# Editing a minibinder against an excisionase-family DNA-binding protein

The target is an excisionase-family DNA-binding domain protein from Actinomycetes, possibly a single domain of it.

Target sequence: MTAPPLPVDPYRHEDHAVGSALTRPARLLLTVEEAADRLSVGRTTLYGLIGAGQITSVRIGRLRRLRLADIEAYAASLPTDIHEEG

Starting binder: SAAARTLRNVRDQLPYTRGVLEGGMNDRNEPQISIILDDLEDKVEELEEAGMSPAIVRRLRARIRRYRARVRAFRQ

Here is the predicted structure of the unmutated complex.
């Protein structure tokens, strides 16, 4: 069990213990594969969400990427009443 | 390997695309299929650059081209 404070500099964090859980995204822009993996859905499901306009994708040249913030916003927007099925 | 994973991803997405094409394109699934096909072409190009067999690359491109033609026919 560890709940350490944040004594370390987030800029120099590769040698330090986890101190800035809030600032540890792997990448700001993810591929479709990485985004689907992050949401725990299949690629085809994510393509459906993009096609329906429910998650925004961006282009860098021909490359399709998803902003981490948009993925997180989509996840945060999901209803929380899944337990009502029974 | 990365190339093997990319090839598996491509080969998984092609049957899904075929199923949508066979089941009927509509305004809701056409944007999804178009996006999938764009990304599949980019992945096949990556496989080619990574040294994937030319015969495999040619077969993948031919199938993708056939699917694009069917999407174009839907838009007409």
């Amino acid at each position: 069990m560890t709940a350490p404070p944040l004594p370390v500099d987030p800029y120099r964090h590769e040698d330090h213990a986890v101190g800035s859980a809030l600032t540890r995204p792997a990448r700001l822009l993810l591929t479709v594969e990485e985004a689907a993996d992050r949401l725990s859905v299949g690629r085809t499901t994510l393509y459906g969400l993009i096609g329906a306009g429910q998650i925004t994708s961006v282009r860098i040249g021909r490359l399709r990427r998803l902003r981490l913030a948009d993925i997180e916003a989509y996840a945060a927007s999901l209803p929380t009443d899944i337990h009502e099925e029974g | 390997s990365a190339a093997a994973r990319t090839l598996r991803n491509v080969r998984d997405q092609l049957p899904y695309t075929r199923g949508v094409l066979e089941g009927g394109m509509n305004d809701r699934n056409e944007p999804q299929i178009s996006i999938i096909l764009d990304d599949l072409e980019d992945k096949v190009e990556e496989l080619e650059e990574a040294g994937m067999s030319p015969a495999i690359v040619r077969r993948l491109r031919a199938r993708i081209r056939r699917y694009r033609a069917r999407v174009r026919a839907f838009r007409q």

Every structure and binding outcome here is a computed prediction, not a measurement.

## Trial 1: Asn9→Tyr + Asp42→Gly

Binder Asn9, on helix 1, hydrogen-bonds to target Arg43; binder Asp42, on helix 2, has no steady partner. What do these edits do to the complex's strength?

Result: They are predicted to weaken it greatly. No reliable binding arrangement emerges. Glycine may loosen the helix, but this trial cannot separate the edits.

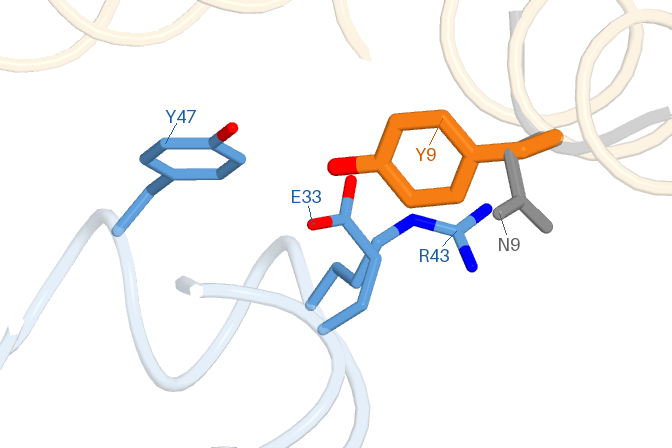
Asn9→Tyr, overlaid on the earlier pose near target Glu33, Arg43 and Tyr47, with the old side chain gray, the new orange and target residues blue. Here and below, any dashes link polar atoms that lie close in one sampled model; the text follows the consensus of the predictions, so the two can differ.

## Trial 2: Asn9→Tyr

Binder Asn9 still lies against target Arg43. Can you say what tyrosine alone does to affinity?

Result: Predicted affinity is about unchanged, so the starting design stays. The ring rests on target Arg43 and hydrogen-bonds to Tyr47. This implicates glycine in the previous loss.

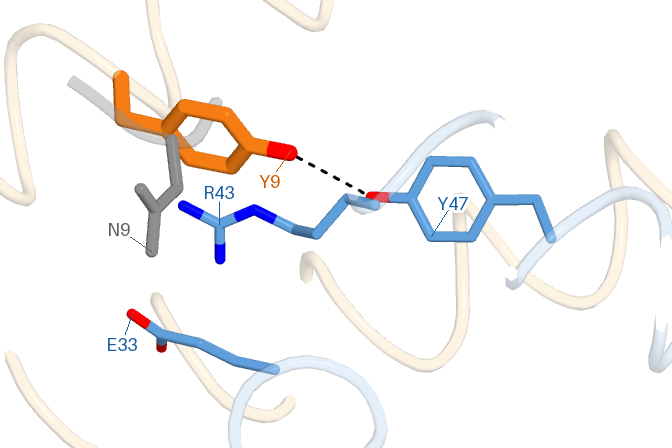
Asn9→Tyr beside target Glu33, Arg43 and Tyr47.

## Trial 3: Asn9→Tyr + Glu45→Asp

Binder Asn9 touches target Arg43, while Glu45, on binder helix 2, makes no lasting contact. Is this variant affinity-enhancing, affinity-reducing or neutral?

Result: Affinity-enhancing, as modelled, and both edits carry forward. Tyr9 repeats its contacts, and binder Asp45 and Glu41 form salt bridges with target Arg62. Since Tyr9 alone is neutral, the shorter acid probably makes the difference.

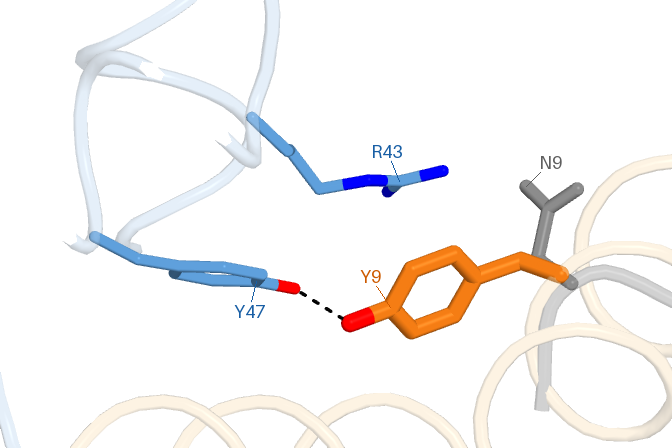
Asn9→Tyr near target Arg43 and Tyr47, with the old binder overlaid on the new pose.

## Trial 4: Gln13→Asp

Gln13, on binder helix 1, only grazes target Tyr47. Is binding preserved, improved or reduced with aspartate?

Result: Predicted binding is greatly improved, making this the best design so far. Asp13 pairs with target Arg43, plausibly anchoring helix 1. The binder shifts: its Tyr16 and Gln32 reach target Thr44, while its Asp38 releases target Arg59 and Arg64.

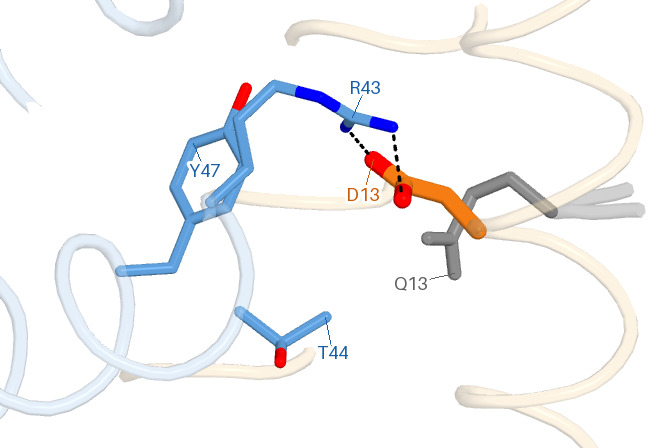
Gln13→Asp with target Arg43, Thr44 and Tyr47.

## Trial 5: Tyr16→Phe

Tyr16, on binder helix 1, leans on target Thr44. What happens to binding without its hydroxyl?

Result: Binding is expected to stay level, and Tyr16 remains. Phenylalanine covers the same threonine, suggesting that the ring is the useful part.

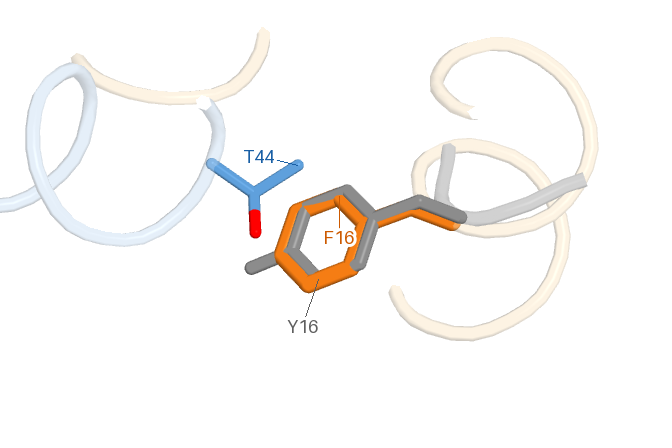
Tyr16→Phe beside target Thr44.

## Trial 6: Asp13→Asn

Binder Asp13 forms a salt bridge with target Arg43. What does a neutral amide do to the complex's strength?

Result: It weakens the modelled complex greatly, leaving no dependable pose. Asparagine is nearly the same size, so the negative charge probably matters.

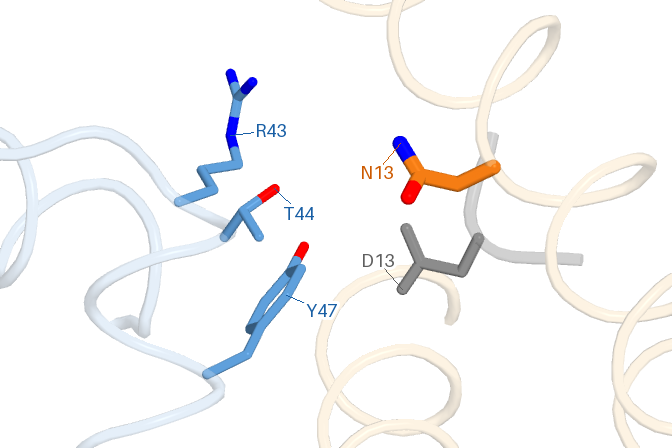
Asp13→Asn near target Arg43, Thr44 and Tyr47.

## Trial 7: Tyr16→Ser

Return to binder Tyr16, resting on target Thr44. Can you tell what serine does to affinity?

Result: It lowers predicted affinity. Ser16 finds no steady partner, and binder Gln32 loses its bond to the backbone of target Thr44. A ring apparently supplies reach that serine lacks.

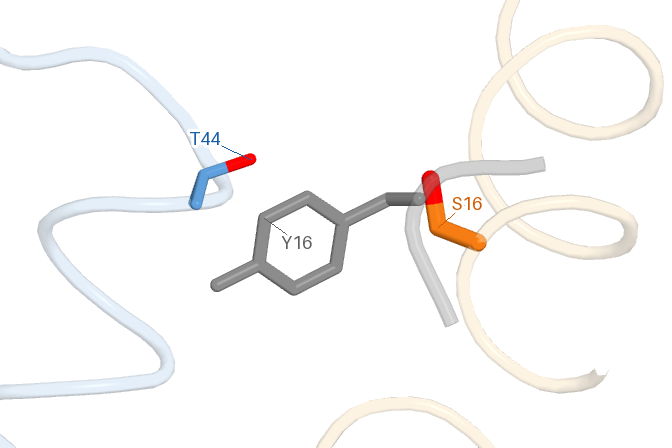
Tyr16→Ser beside target Thr44.

## Trial 8: Ile36→Leu

Ile36, on binder helix 2, sits against target Tyr47. Would you class its isomer as affinity-enhancing, affinity-reducing or neutral?

Result: Strongly affinity-reducing, by prediction. Leucine still meets that ring, but the binder shifts, and its Tyr16 and Gln32 lose their contacts with target Thr44. Shape seems to count beyond hydrophobicity.

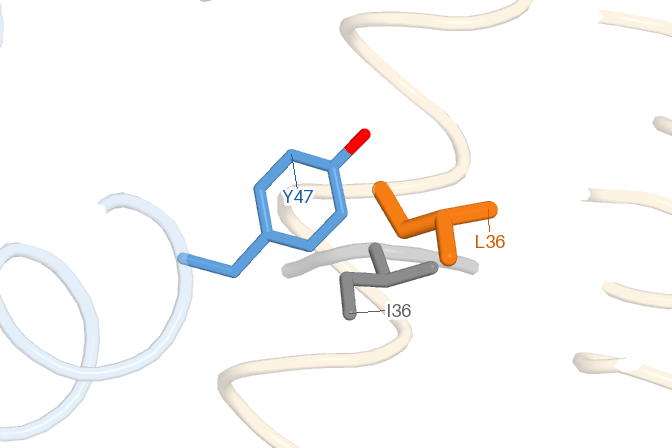
Ile36→Leu beside target Tyr47.

## Trial 9: Asp42→Ser

Binder Asp42 now pairs with target Arg59 and lies against Arg62. Does serine preserve, improve or reduce binding?

Result: Computed binding improves, and the edit is kept. Ser42 hydrogen-bonds to the backbone of target Arg62, and binder Lys43 gains a salt bridge to target Glu33. A small polar group may fit best so near the target's backbone.

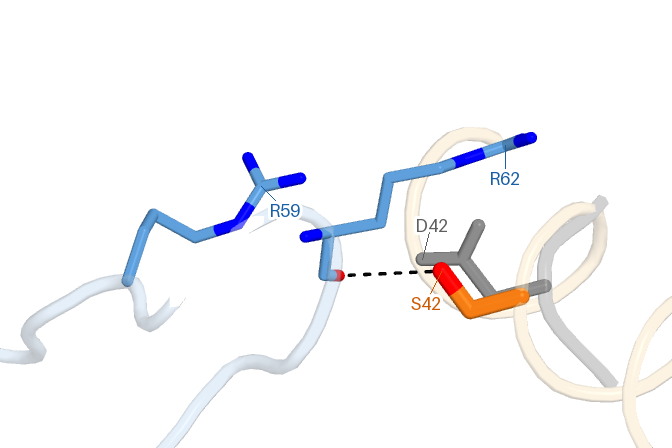
Asp42→Ser with target Arg59 and Arg62.

## Trial 10: Lys43→Val

Lys43, on binder helix 2, pairs with target Glu33 but sits near the target's similarly charged Arg43. What happens to binding with valine?

Result: Binding is expected to deteriorate. Val43 makes no steady contact, although binder Arg8 picks up target Glu33. Removing the repulsion apparently cannot repay the loss of a long, polar side chain.

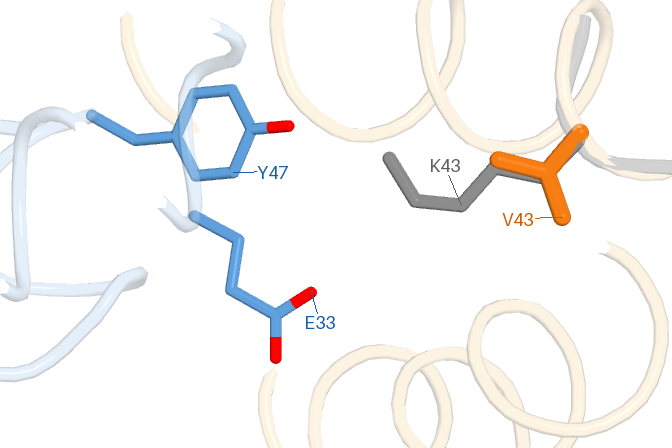
Lys43→Val near target Glu33 and Tyr47.

## Trial 11: Asp13→Tyr + Asp45→Ser

These binder aspartates pair with target Arg43 and Arg62, respectively. What does replacing both do to the complex's strength?

Result: Predicted strength falls sharply. Tyr13 hydrogen-bonds to target Arg43 and Thr44, while Ser45 has no stable partner. The new contacts seem a poor substitute for the salt bridges, though neither edit's share is isolated.

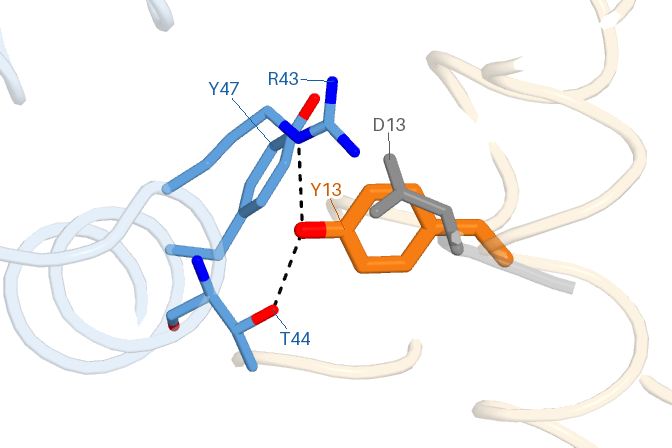
Asp13→Tyr with target Arg43, Thr44 and Tyr47.

## Trial 12: Tyr9→Ile + Ile36→Val

Binder Tyr9 lies against target Glu33 and Arg43, and binder Ile36 against target Tyr47. What would you say these smaller residues do to affinity?

Result: They lower predicted affinity greatly. Both positions keep their partners, so the contacts neither explain the loss nor single out an edit.

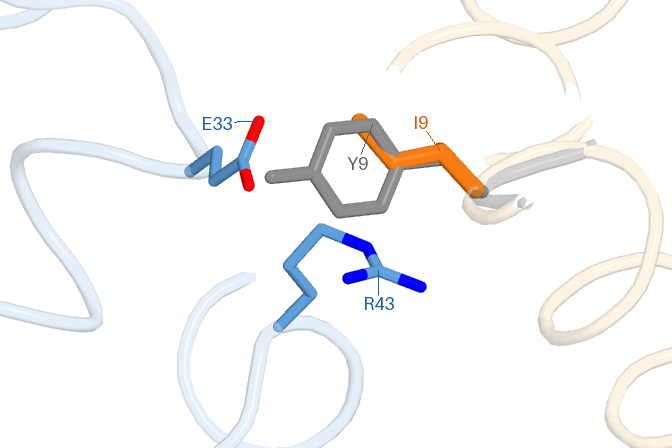
Tyr9→Ile beside target Glu33 and Arg43.

## Trial 13: Ile35→Lys

Ile35, on binder helix 2, nestles among target Tyr47, Ile50 and Arg64. Is lysine affinity-enhancing, affinity-reducing or neutral?

Result: Strongly affinity-reducing in the prediction, with no convincing placement of the binder. The likely cause is a positive charge pushed into a greasy patch beside an arginine.

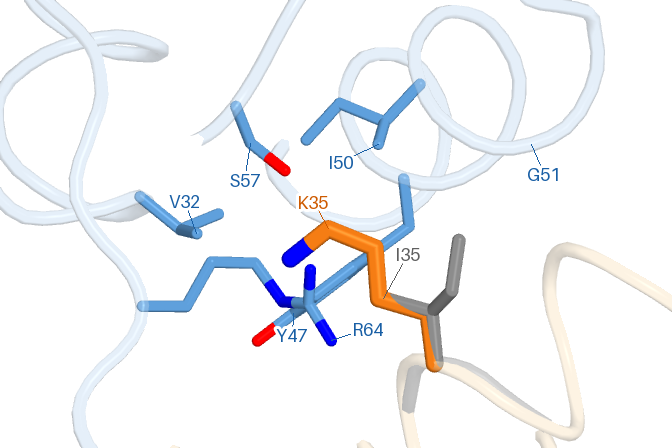
Ile35→Lys, overlaid on the earlier pose near target Tyr47, Ile50 and Arg64.

## Trial 14: Gln32→Leu

Gln32, on binder helix 2, touches target Tyr47 and Gly48 and hydrogen-bonds to the target's backbone at Thr44. Is binding preserved, improved or reduced with leucine?

Result: Modelled binding is greatly reduced. Leucine keeps the packing but cannot make the hydrogen bond, which probably explains the loss.

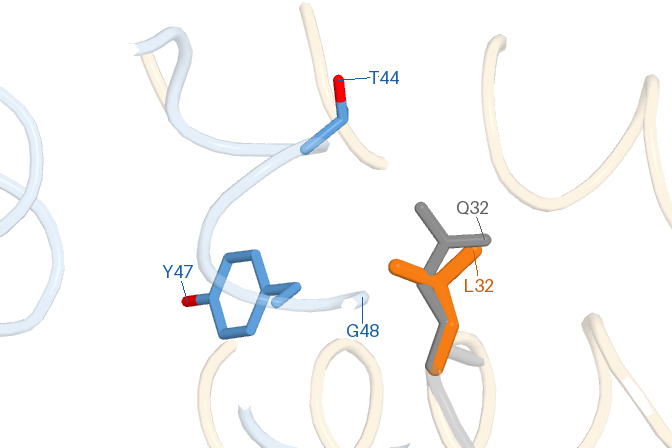
Gln32→Leu near target Thr44, Tyr47 and Gly48, with the old binder overlaid on the new pose.

## Trial 15: Ser42→Glu

Binder Ser42 bonds to the backbone of target Arg62. What happens to binding when glutamate takes its place?

Result: Binding is expected to deteriorate sharply. Glu42 touches target Leu63 and pairs with Arg65, but the backbone bond disappears and binder Asp39 releases target Arg64. The longer chain may disturb the close fit.

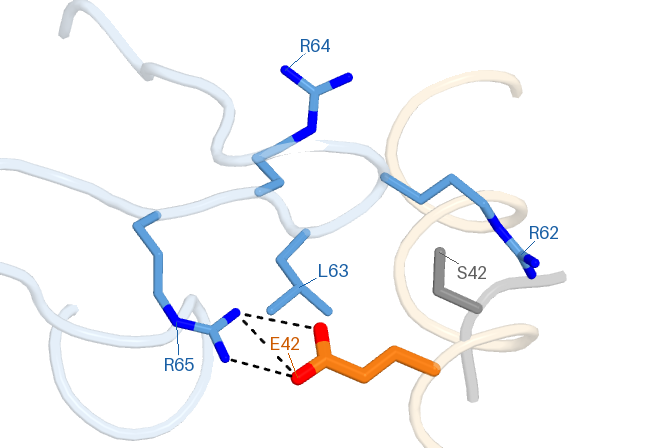
Ser42→Glu with target Arg62, Leu63, Arg64 and Arg65.

## Trial 16: Tyr9→Asn

Binder Tyr9 rests on target Glu33 and Arg43. What does restoring asparagine do to the complex's strength?

Result: Nothing notable is predicted, and Tyr9 stays. Asn9 hydrogen-bonds to both partners, perhaps compensating for the missing ring.

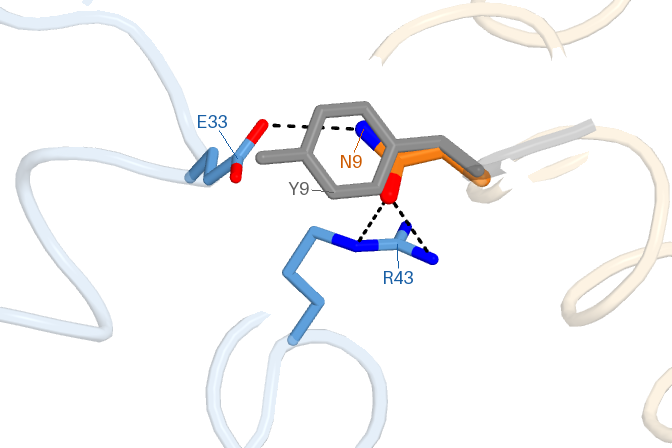
Tyr9→Asn beside target Glu33 and Arg43.

## Trial 17: Ile36→Ala

Binder Ile36 presses against target Tyr47. Can you say what alanine does to affinity?

Result: It lowers predicted affinity greatly, and no trustworthy pose remains. A lone methyl group is probably too small to support the target's ring.

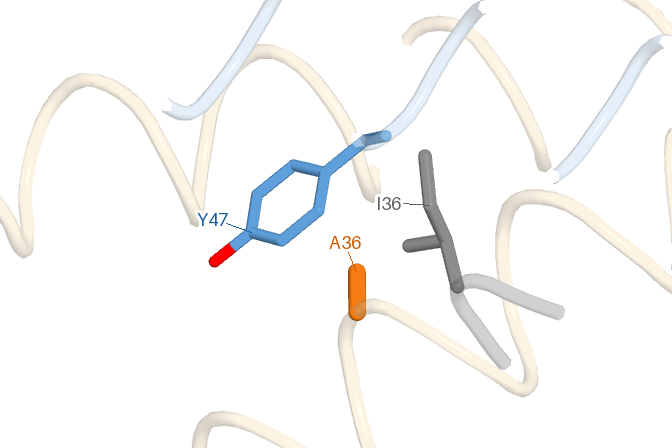
Ile36→Ala beside target Tyr47.

## Trial 18: Lys43→Tyr

Binder Lys43 still pairs with target Glu33, close to target Arg43. Would you class tyrosine as affinity-enhancing, affinity-reducing or neutral?

Result: Affinity-enhancing, as computed, and the edit is kept. Binder Tyr43 hydrogen-bonds to target Arg43 and Tyr47, while binder Arg8 and Tyr9 bond to target Glu33. Tyrosine likely relieves the repulsion while, unlike valine, adding contacts of its own.

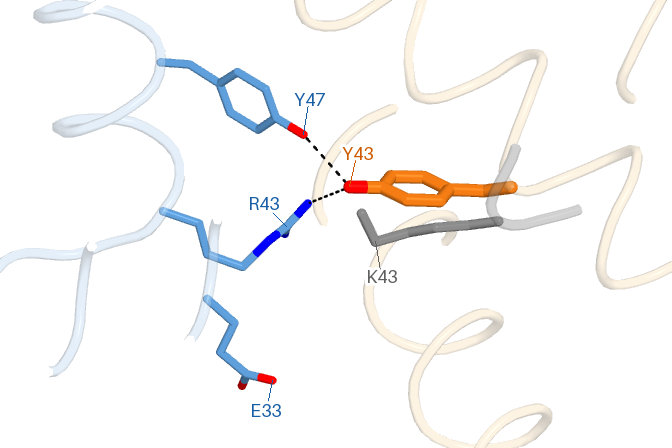
Lys43→Tyr with target Glu33, Arg43 and Tyr47.

## The final design

The overall best carries Asn9→Tyr + Gln13→Asp + Asp42→Ser + Lys43→Tyr + Glu45→Asp and is predicted to bind far better than the start.

Final binder: SAAARTLRYVRDDLPYTRGVLEGGMNDRNEPQISIILDDLESYVDELEEAGMSPAIVRRLRARIRRYRARVRAFRQ

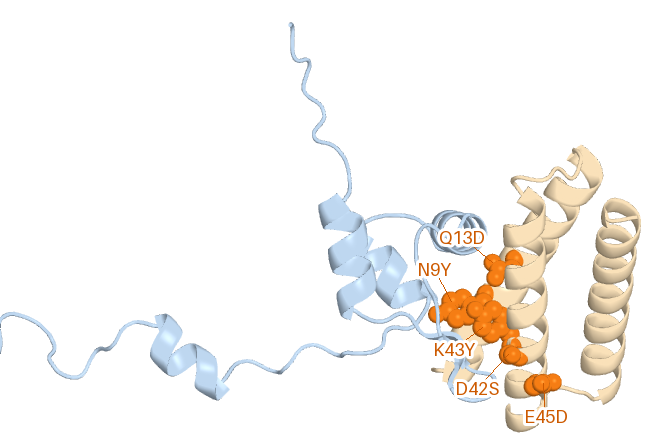
The final complex, with the target pale blue, the binder pale orange and side chains that differ from the start as orange spheres.

## What this target wants from a binder

The predictions favor a closely fitted hydrophobic center, with binder Ile35 and Ile36 against target Tyr47. Around it they favor well-placed acids: binder Asp13 facing target Arg43, and binder Asp45 facing target Arg62. Binder Asp39 also engages target Tyr47 and Arg64, though no trial tests it.

They also favor specific hydrogen bonds: binder Gln32 and Ser42 to the target's backbone, and binder Tyr43 to target Arg43 and Tyr47. Binder position 16 prefers an aromatic ring, while position 9 accepts tyrosine or asparagine.

On the binder, the predictions argue against removing the charge at 13, putting lysine at 35, reshaping or shrinking 36, losing the amide at 32, or placing glycine or glutamate at 42 or valine at 43. Although the target's surface is rich in arginine, an acid appears to help only where its length and position fit.